The target is an XRE family transcriptional regulator from Macrococcus, possibly just one domain of it.

Target sequence: MDNAQIMAAIKYHRENLGYTSSEVADAIGYDVSKYSRLENNKQPILGSEMVSIAQLFNMTLDELIHIPTRKR

The binder is a nanobody, starting from this sequence: EVQLQASGGGLVQPGGSLRLSCAASGITVSDAFMSWYRQAPGKQREVVATINTGGRTNYQDSVEGRFTISRDMAKNTVYLQMNSLKPEDTAVYFCNAVIIGGGISNYWGQGTQVTVSS

Residues are numbered sequentially along each chain, not by an antibody scheme. The site on the target combines helical residues, including Leu17, Glu23, Ala27, Gln55 and Leu56, with loop residues such as Gly18, Tyr19 and Asn58. Every structure here is a prediction, and every outcome is inferred from those structures rather than measured.

Each trial makes one replacement in the working design, the best so far, and is compared with it. A replacement is carried forward only where stated.

## Trial 1: Position 104

Binder Ile104, in CDR3, rests against target Ala27, Gln55 and Leu56. What does serine in place of Ile104 do?

Result: It is predicted to weaken binding, and no reliable bound arrangement emerges. Small, polar serine probably covers this largely nonpolar patch poorly.

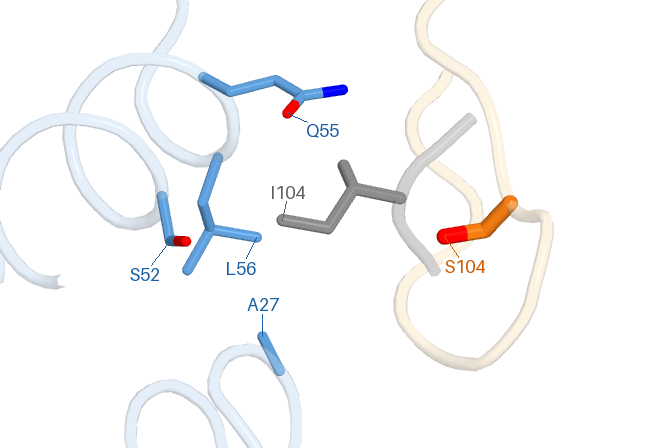
Serine (orange) in place of Ile104 (gray), overlaid on the earlier design's pose, with target Ala27, Gln55 and Leu56 (blue). Here and below, any dashes link polar atoms that lie close in one sampled model; some don't hold up in repeat predictions, and the text doesn't count them.

## Trial 2: Position 56

Binder Arg56, in CDR2, forms a salt bridge with target Glu23 and a hydrogen bond to the Gly18 backbone. How does histidine in place of Arg56 fare?

Result: It is predicted to be tolerated. Histidine makes no lasting target contact, suggesting that arginine's bonds add little net benefit here.

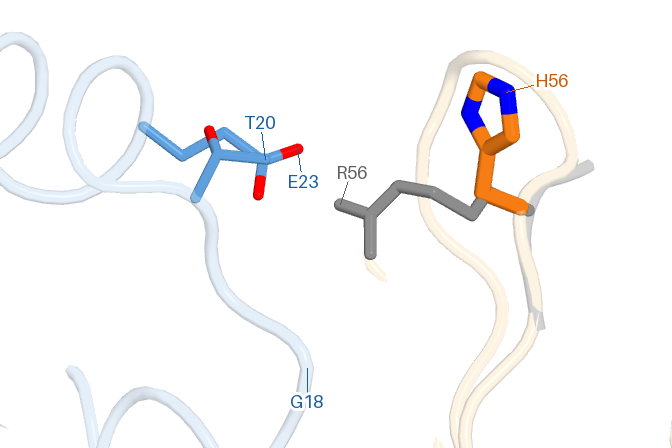
Histidine in place of Arg56, with target Gly18 and Glu23.

## Trial 3: Position 98

Binder Val98, in CDR3, only grazes target Tyr19, Leu56 and Asn58. What about leucine in place of Val98?

Result: The calculation disfavors it and cannot place the binder confidently. The space may be too tight for a longer side chain.

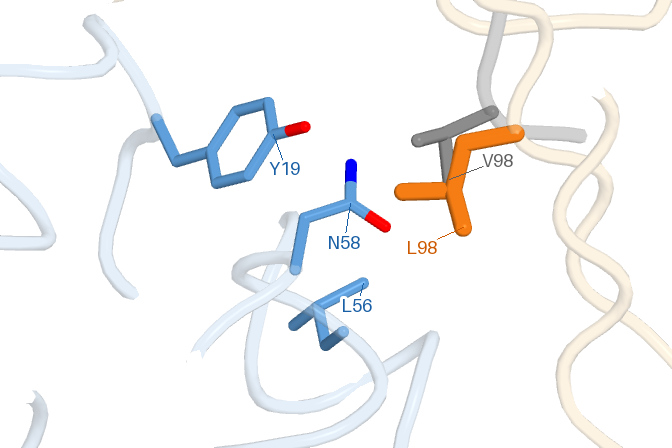
Leucine in place of Val98, with target Tyr19, Leu56 and Asn58.

## Trial 4: Position 106

Binder Asn106, in CDR3, hydrogen-bonds to target Asn58 and the Gln55 backbone. What follows from glutamine in place of Asn106?

Result: It scores about level with the working design. Both bonds persist, so the longer amide apparently does the same job.

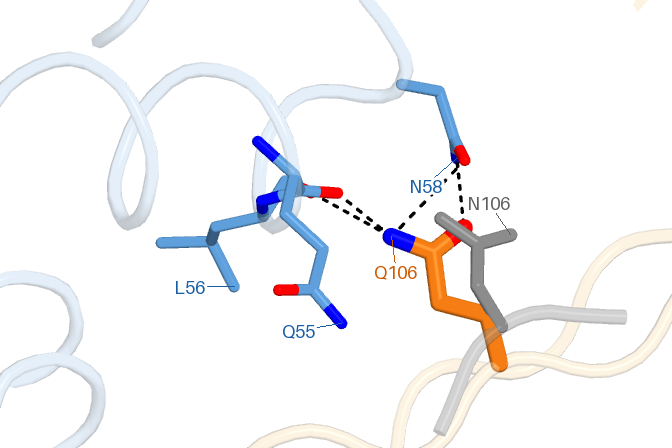
Glutamine in place of Asn106, with target Gln55 and Asn58.

## Trial 5: Position 33

Binder Phe33, in CDR1, lies against target Tyr19. How does methionine in place of Phe33 compare?

Result: Predicted binding is essentially unchanged. Flexible, nonpolar methionine also meets Tyr19, suggesting that an aromatic ring is not required.

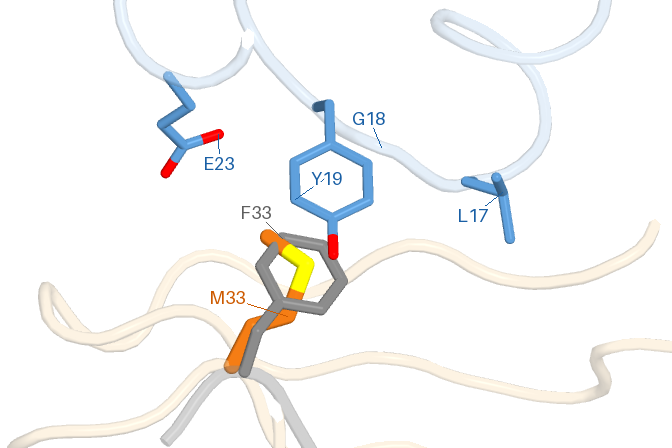
Methionine in place of Phe33, with target Tyr19.

## Trial 6: Position 56

Binder Arg56 reaches target Glu23 and the Gly18 backbone. What happens with serine in place of Arg56?

Result: The calculation shows no clear preference. Serine has no stable target contact, again implying that this design can spare arginine's bonds.

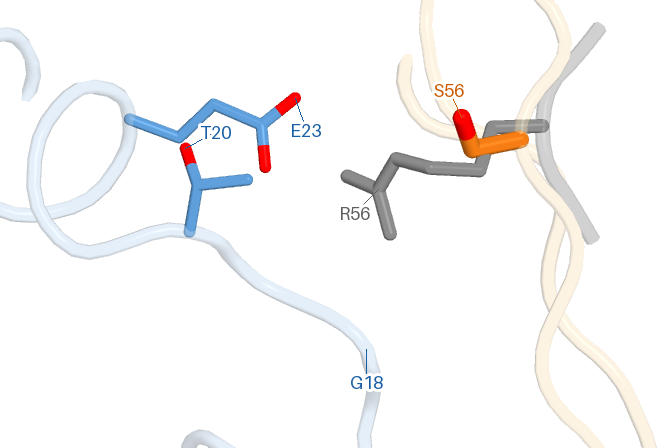
Serine in place of Arg56, with target Gly18 and Glu23.

## Trial 7: Position 33

The ring of binder Phe33 contacts target Tyr19. What does valine in place of Phe33 do?

Result: This is a predicted loss, and the binder's placement becomes uncertain. Valine is short and branches at its beta carbon, next to the backbone, a shape that may fit poorly here.

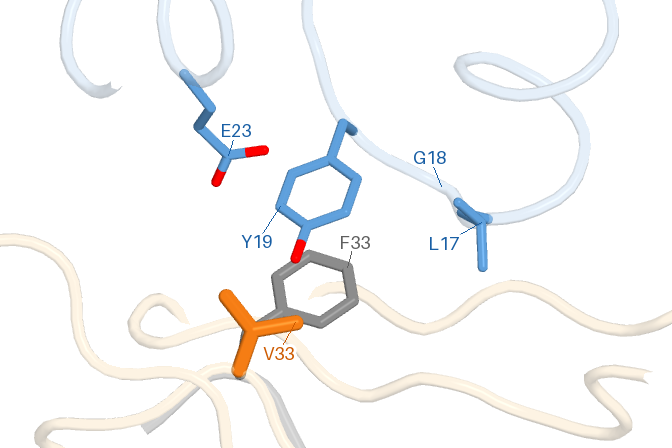
Valine in place of Phe33, with target Tyr19.

## Trial 8: Position 96

Binder Asn96, in CDR3, hydrogen-bonds to target Asn58. How does glutamine in place of Asn96 fare?

Result: It scores below the working design, with no dependable model of the complex. The amide chemistry is the same, so the extra length is the likely problem.

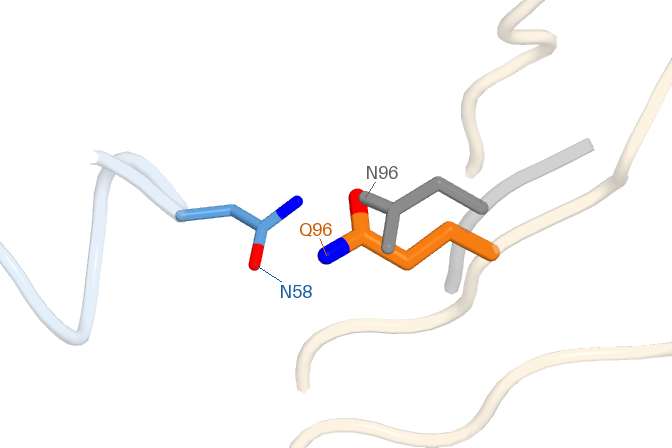
Glutamine in place of Asn96, with target Asn58.

## Trial 9: Position 33

Binder Phe33 offers target Tyr19 a nonpolar surface. What about arginine in place of Phe33?

Result: Neither gain nor loss is predicted. Arginine lies along target Tyr19, hydrogen-bonds to it and to the Leu17 backbone, and forms a salt bridge with Glu23. The cost of stripping water from a charged group may cancel these additions.

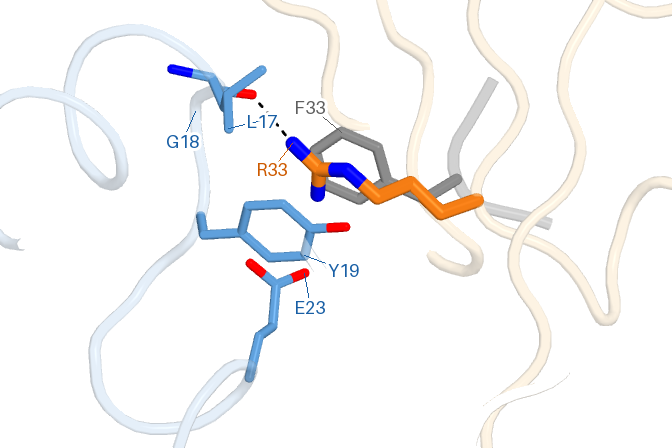
Arginine in place of Phe33, with target Leu17, Tyr19 and Glu23.

## Trial 10: Position 104

Binder Ile104 covers target Ala27, Gln55 and Leu56. How does valine in place of Ile104 compare?

Result: It is predicted to be tolerated. Valine gives up Gln55 but keeps Ala27 and Leu56, so a smaller nonpolar residue with the same branching seems sufficient.

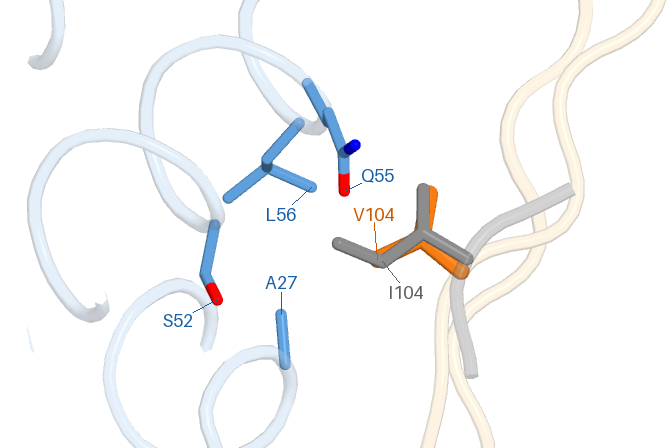
Valine in place of Ile104, with target Ala27, Gln55 and Leu56.

## Trial 11: Position 106

Binder Asn106 bonds to both target Asn58 and the Gln55 backbone. What does serine in place of Asn106 do?

Result: It is predicted to strengthen binding greatly and joins the working design. Serine keeps only the bond to Asn58. Its small size may let neighboring binder residues settle better around that target residue, though the contacts alone do not explain the gain.

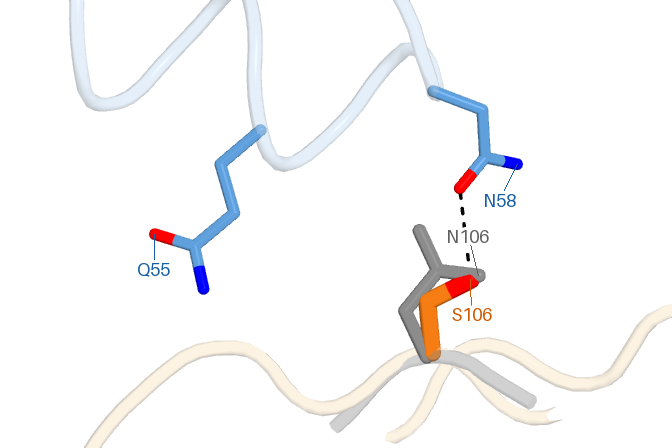
Serine in place of Asn106, with target Gln55 and Asn58.

## Trial 12: Position 100

Binder Ile100, in CDR3, sits against target Ala27 and Leu56. What follows from valine in place of Ile100?

Result: It is favored by the calculation and carried forward. Valine retains only Ala27, while binder Ile104 loses its Ala27 contact and a backbone hydrogen bond to target Gln55. These losses offer no evident reason for the improvement.

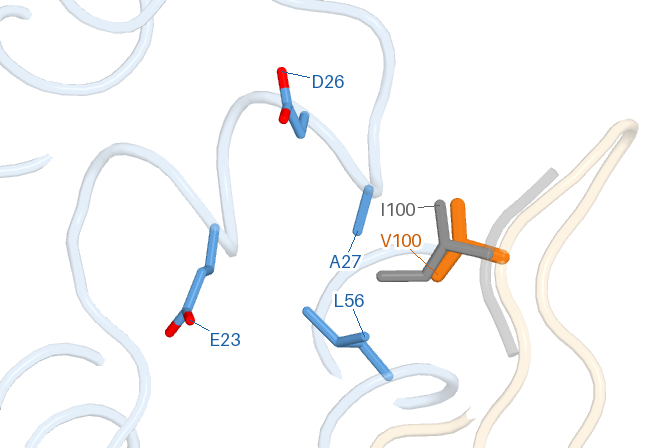
Valine in place of Ile100, with target Ala27 and Leu56.

## Trial 13: Position 33

Binder Phe33 still leans on target Tyr19. How does isoleucine in place of Phe33 fare?

Result: A large loss is predicted. Isoleucine touches Tyr19, but binder Thr50 loses its hydrogen bond to the target Leu17 backbone. As with valine, beta branching may disturb the local fit.

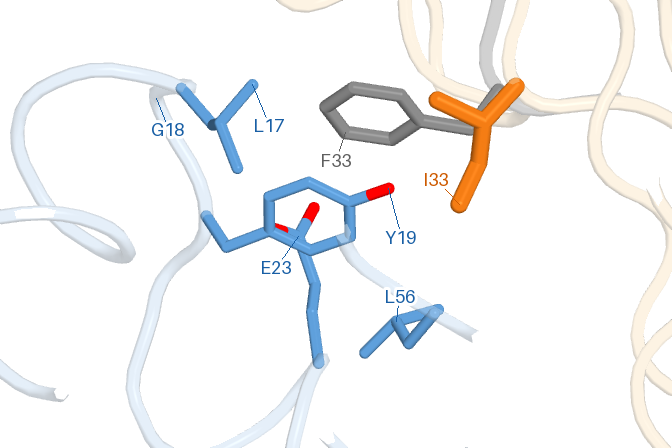
Isoleucine in place of Phe33, with target Leu17 and Tyr19.

## Trial 14: Position 104

Binder Ile104 now contacts target Gln55 and Leu56. What happens with leucine in place of Ile104?

Result: It scores far below the working design. Leucine meets target Ala27, Ser52 and Leu56, and new packing appears elsewhere, but binder Thr50 loses its bond to the target Leu17 backbone. The different branching may shift the whole binder unfavorably.

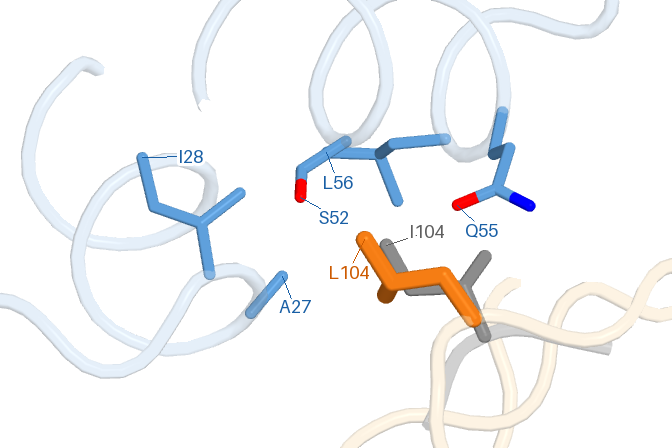
Leucine in place of Ile104, with target Ala27, Ser52 and Leu56.

## Trial 15: Position 98

Binder Val98 lightly brushes target Tyr19, Leu56 and Asn58. What does arginine in place of Val98 do?

Result: It is predicted to be severely damaging, and no trustworthy binding geometry is found. Together with leucine's result, this suggests limited room, with buried charge a possible further cost.

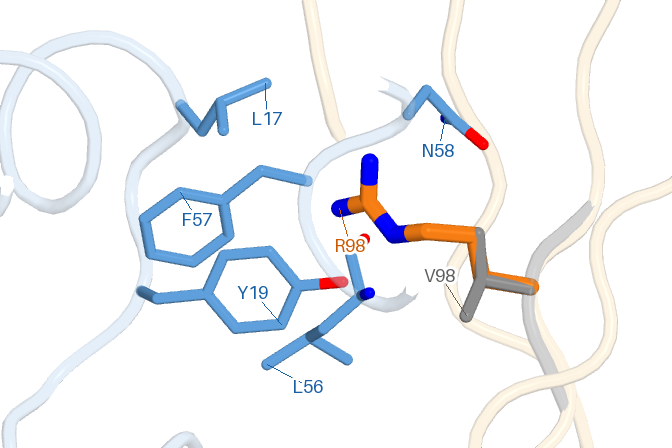
Arginine in place of Val98, overlaid on the earlier design's pose, with target Tyr19, Leu56 and Asn58.

## Trial 16: Position 52

Binder Asn52, in CDR2, hydrogen-bonds to target Glu23. How does serine in place of Asn52 compare?

Result: It is predicted to be advantageous and enters the working design. Serine hardly reaches Glu23, while binder Phe33 gains contact with target Gly18. The smaller residue may let that target loop nestle closer.

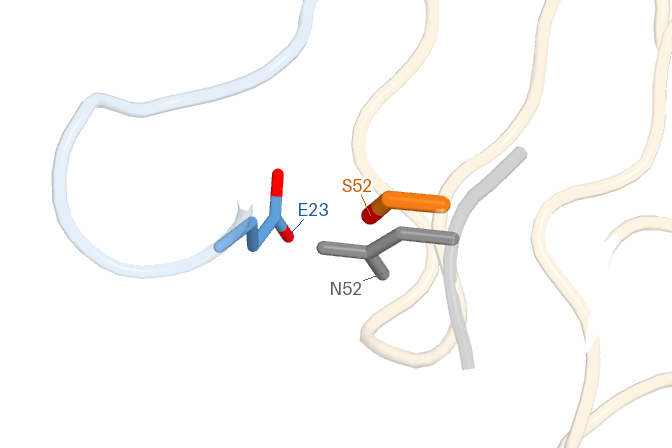
Serine in place of Asn52, with target Glu23.

## Trial 17: Position 56

Binder Arg56 still engages target Glu23 and the Gly18 backbone. What about tyrosine in place of Arg56?

Result: The calculation strongly disfavors it. Tyrosine holds no persistent target contact, but neither do the tolerated histidine and serine. Its bulk may be responsible, or arginine may matter more now that binder position 52 no longer bonds to Glu23.

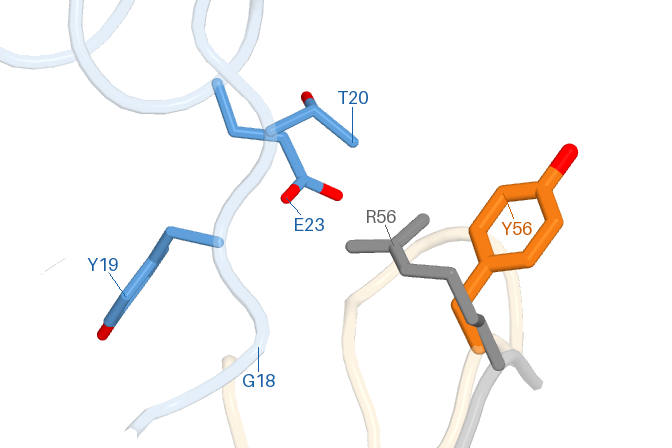
Tyrosine in place of Arg56, with target Gly18 and Glu23.

## Trial 18: Position 106

Binder Ser106 hydrogen-bonds to target Asn58. What follows from tryptophan in place of Ser106?

Result: It is predicted to weaken binding sharply. Tryptophan bonds to the target Gln55 backbone and presses against Asn58, which loses its hydrogen bonds with binder Tyr37, Arg45 and Asn96. The large ring probably pries this network apart.

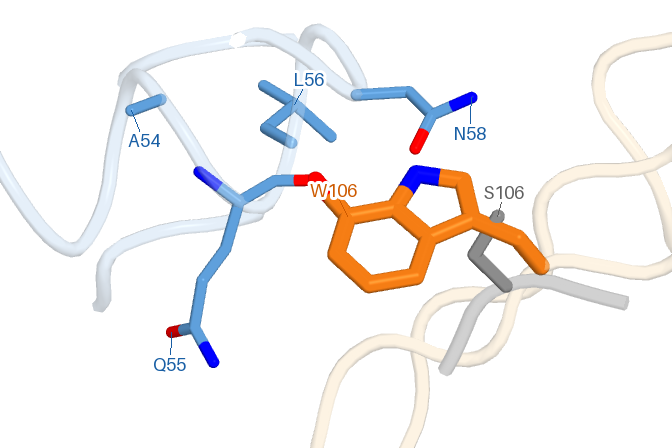
Tryptophan in place of Ser106, with target Gln55 and Asn58.

## Trial 19: Position 106

Binder Ser106 offers its hydroxyl to target Asn58. How does tyrosine in place of Ser106 fare?

Result: This is a large predicted loss. Tyrosine lies against Asn58 without bonding to it, and the bonds from binder Tyr37, Arg45 and Asn96 again disappear, pointing to the same crowding.

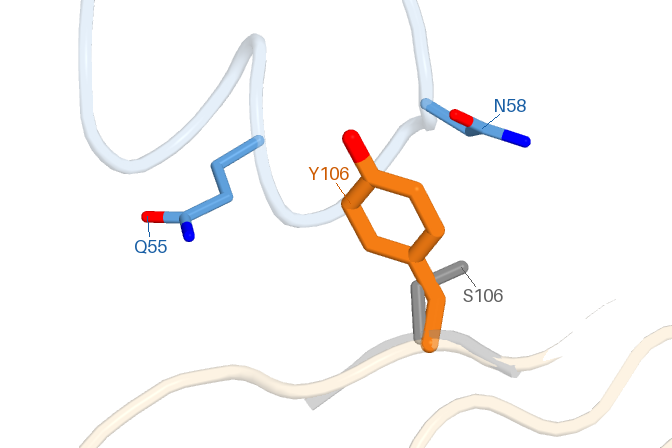
Tyrosine in place of Ser106, with target Gln55 and Asn58.

## The final design

The best design overall has serine in place of Asn52, valine in place of Ile100 and serine in place of Asn106. It scores far above the start, and its interface is confidently predicted. In this model, binder Ile104 again touches target Ala27 and makes its backbone bond to Gln55.

Final sequence: EVQLQASGGGLVQPGGSLRLSCAASGITVSDAFMSWYRQAPGKQREVVATISTGGRTNYQDSVEGRFTISRDMAKNTVYLQMNSLKPEDTAVYFCNAVIVGGGISSYWGQGTQVTVSS

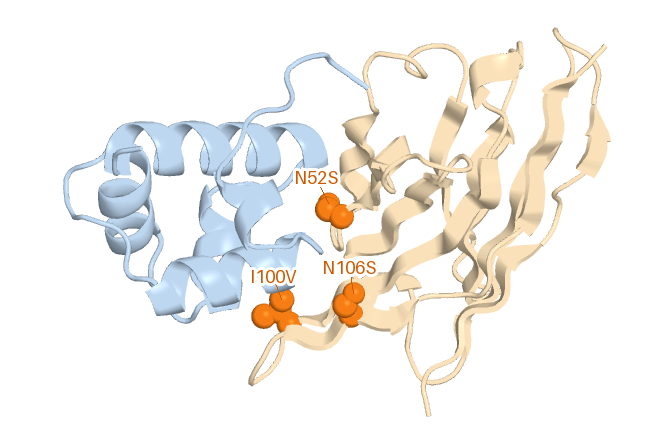
The final complex, with the target pale blue, the binder pale orange and the side chains that differ from the start as orange spheres.

## What this target wants

The predictions favor an intact polar network around target Asn58, with hydrogen bonds from binder Tyr37, Arg45, Asn96 and Ser106 and packing from Trp108. Position 106 does best with small, polar serine, and position 96 prefers asparagine to glutamine.

The target stretch from Asn16 to Tyr19 is held by binder Phe33, Val47, Thr50, Arg56 and the binder's own Asn58. Position 33 accepts phenylalanine or a long, flexible side chain. Near target Glu23, the calculation favors serine at binder position 52 with Arg56 retained. The patch around target Ala27 and Leu56 suits nonpolar, beta-branched binder residues: valine at 100 and isoleucine or valine at 104.

The predictions argue against beta branching at binder position 33, larger residues at 98, serine or leucine at 104, tyrosine at 56 and bulky rings at 106. Each predicted gain comes from a smaller side chain that gives up a contact, so fit appears to matter more here than added interactions.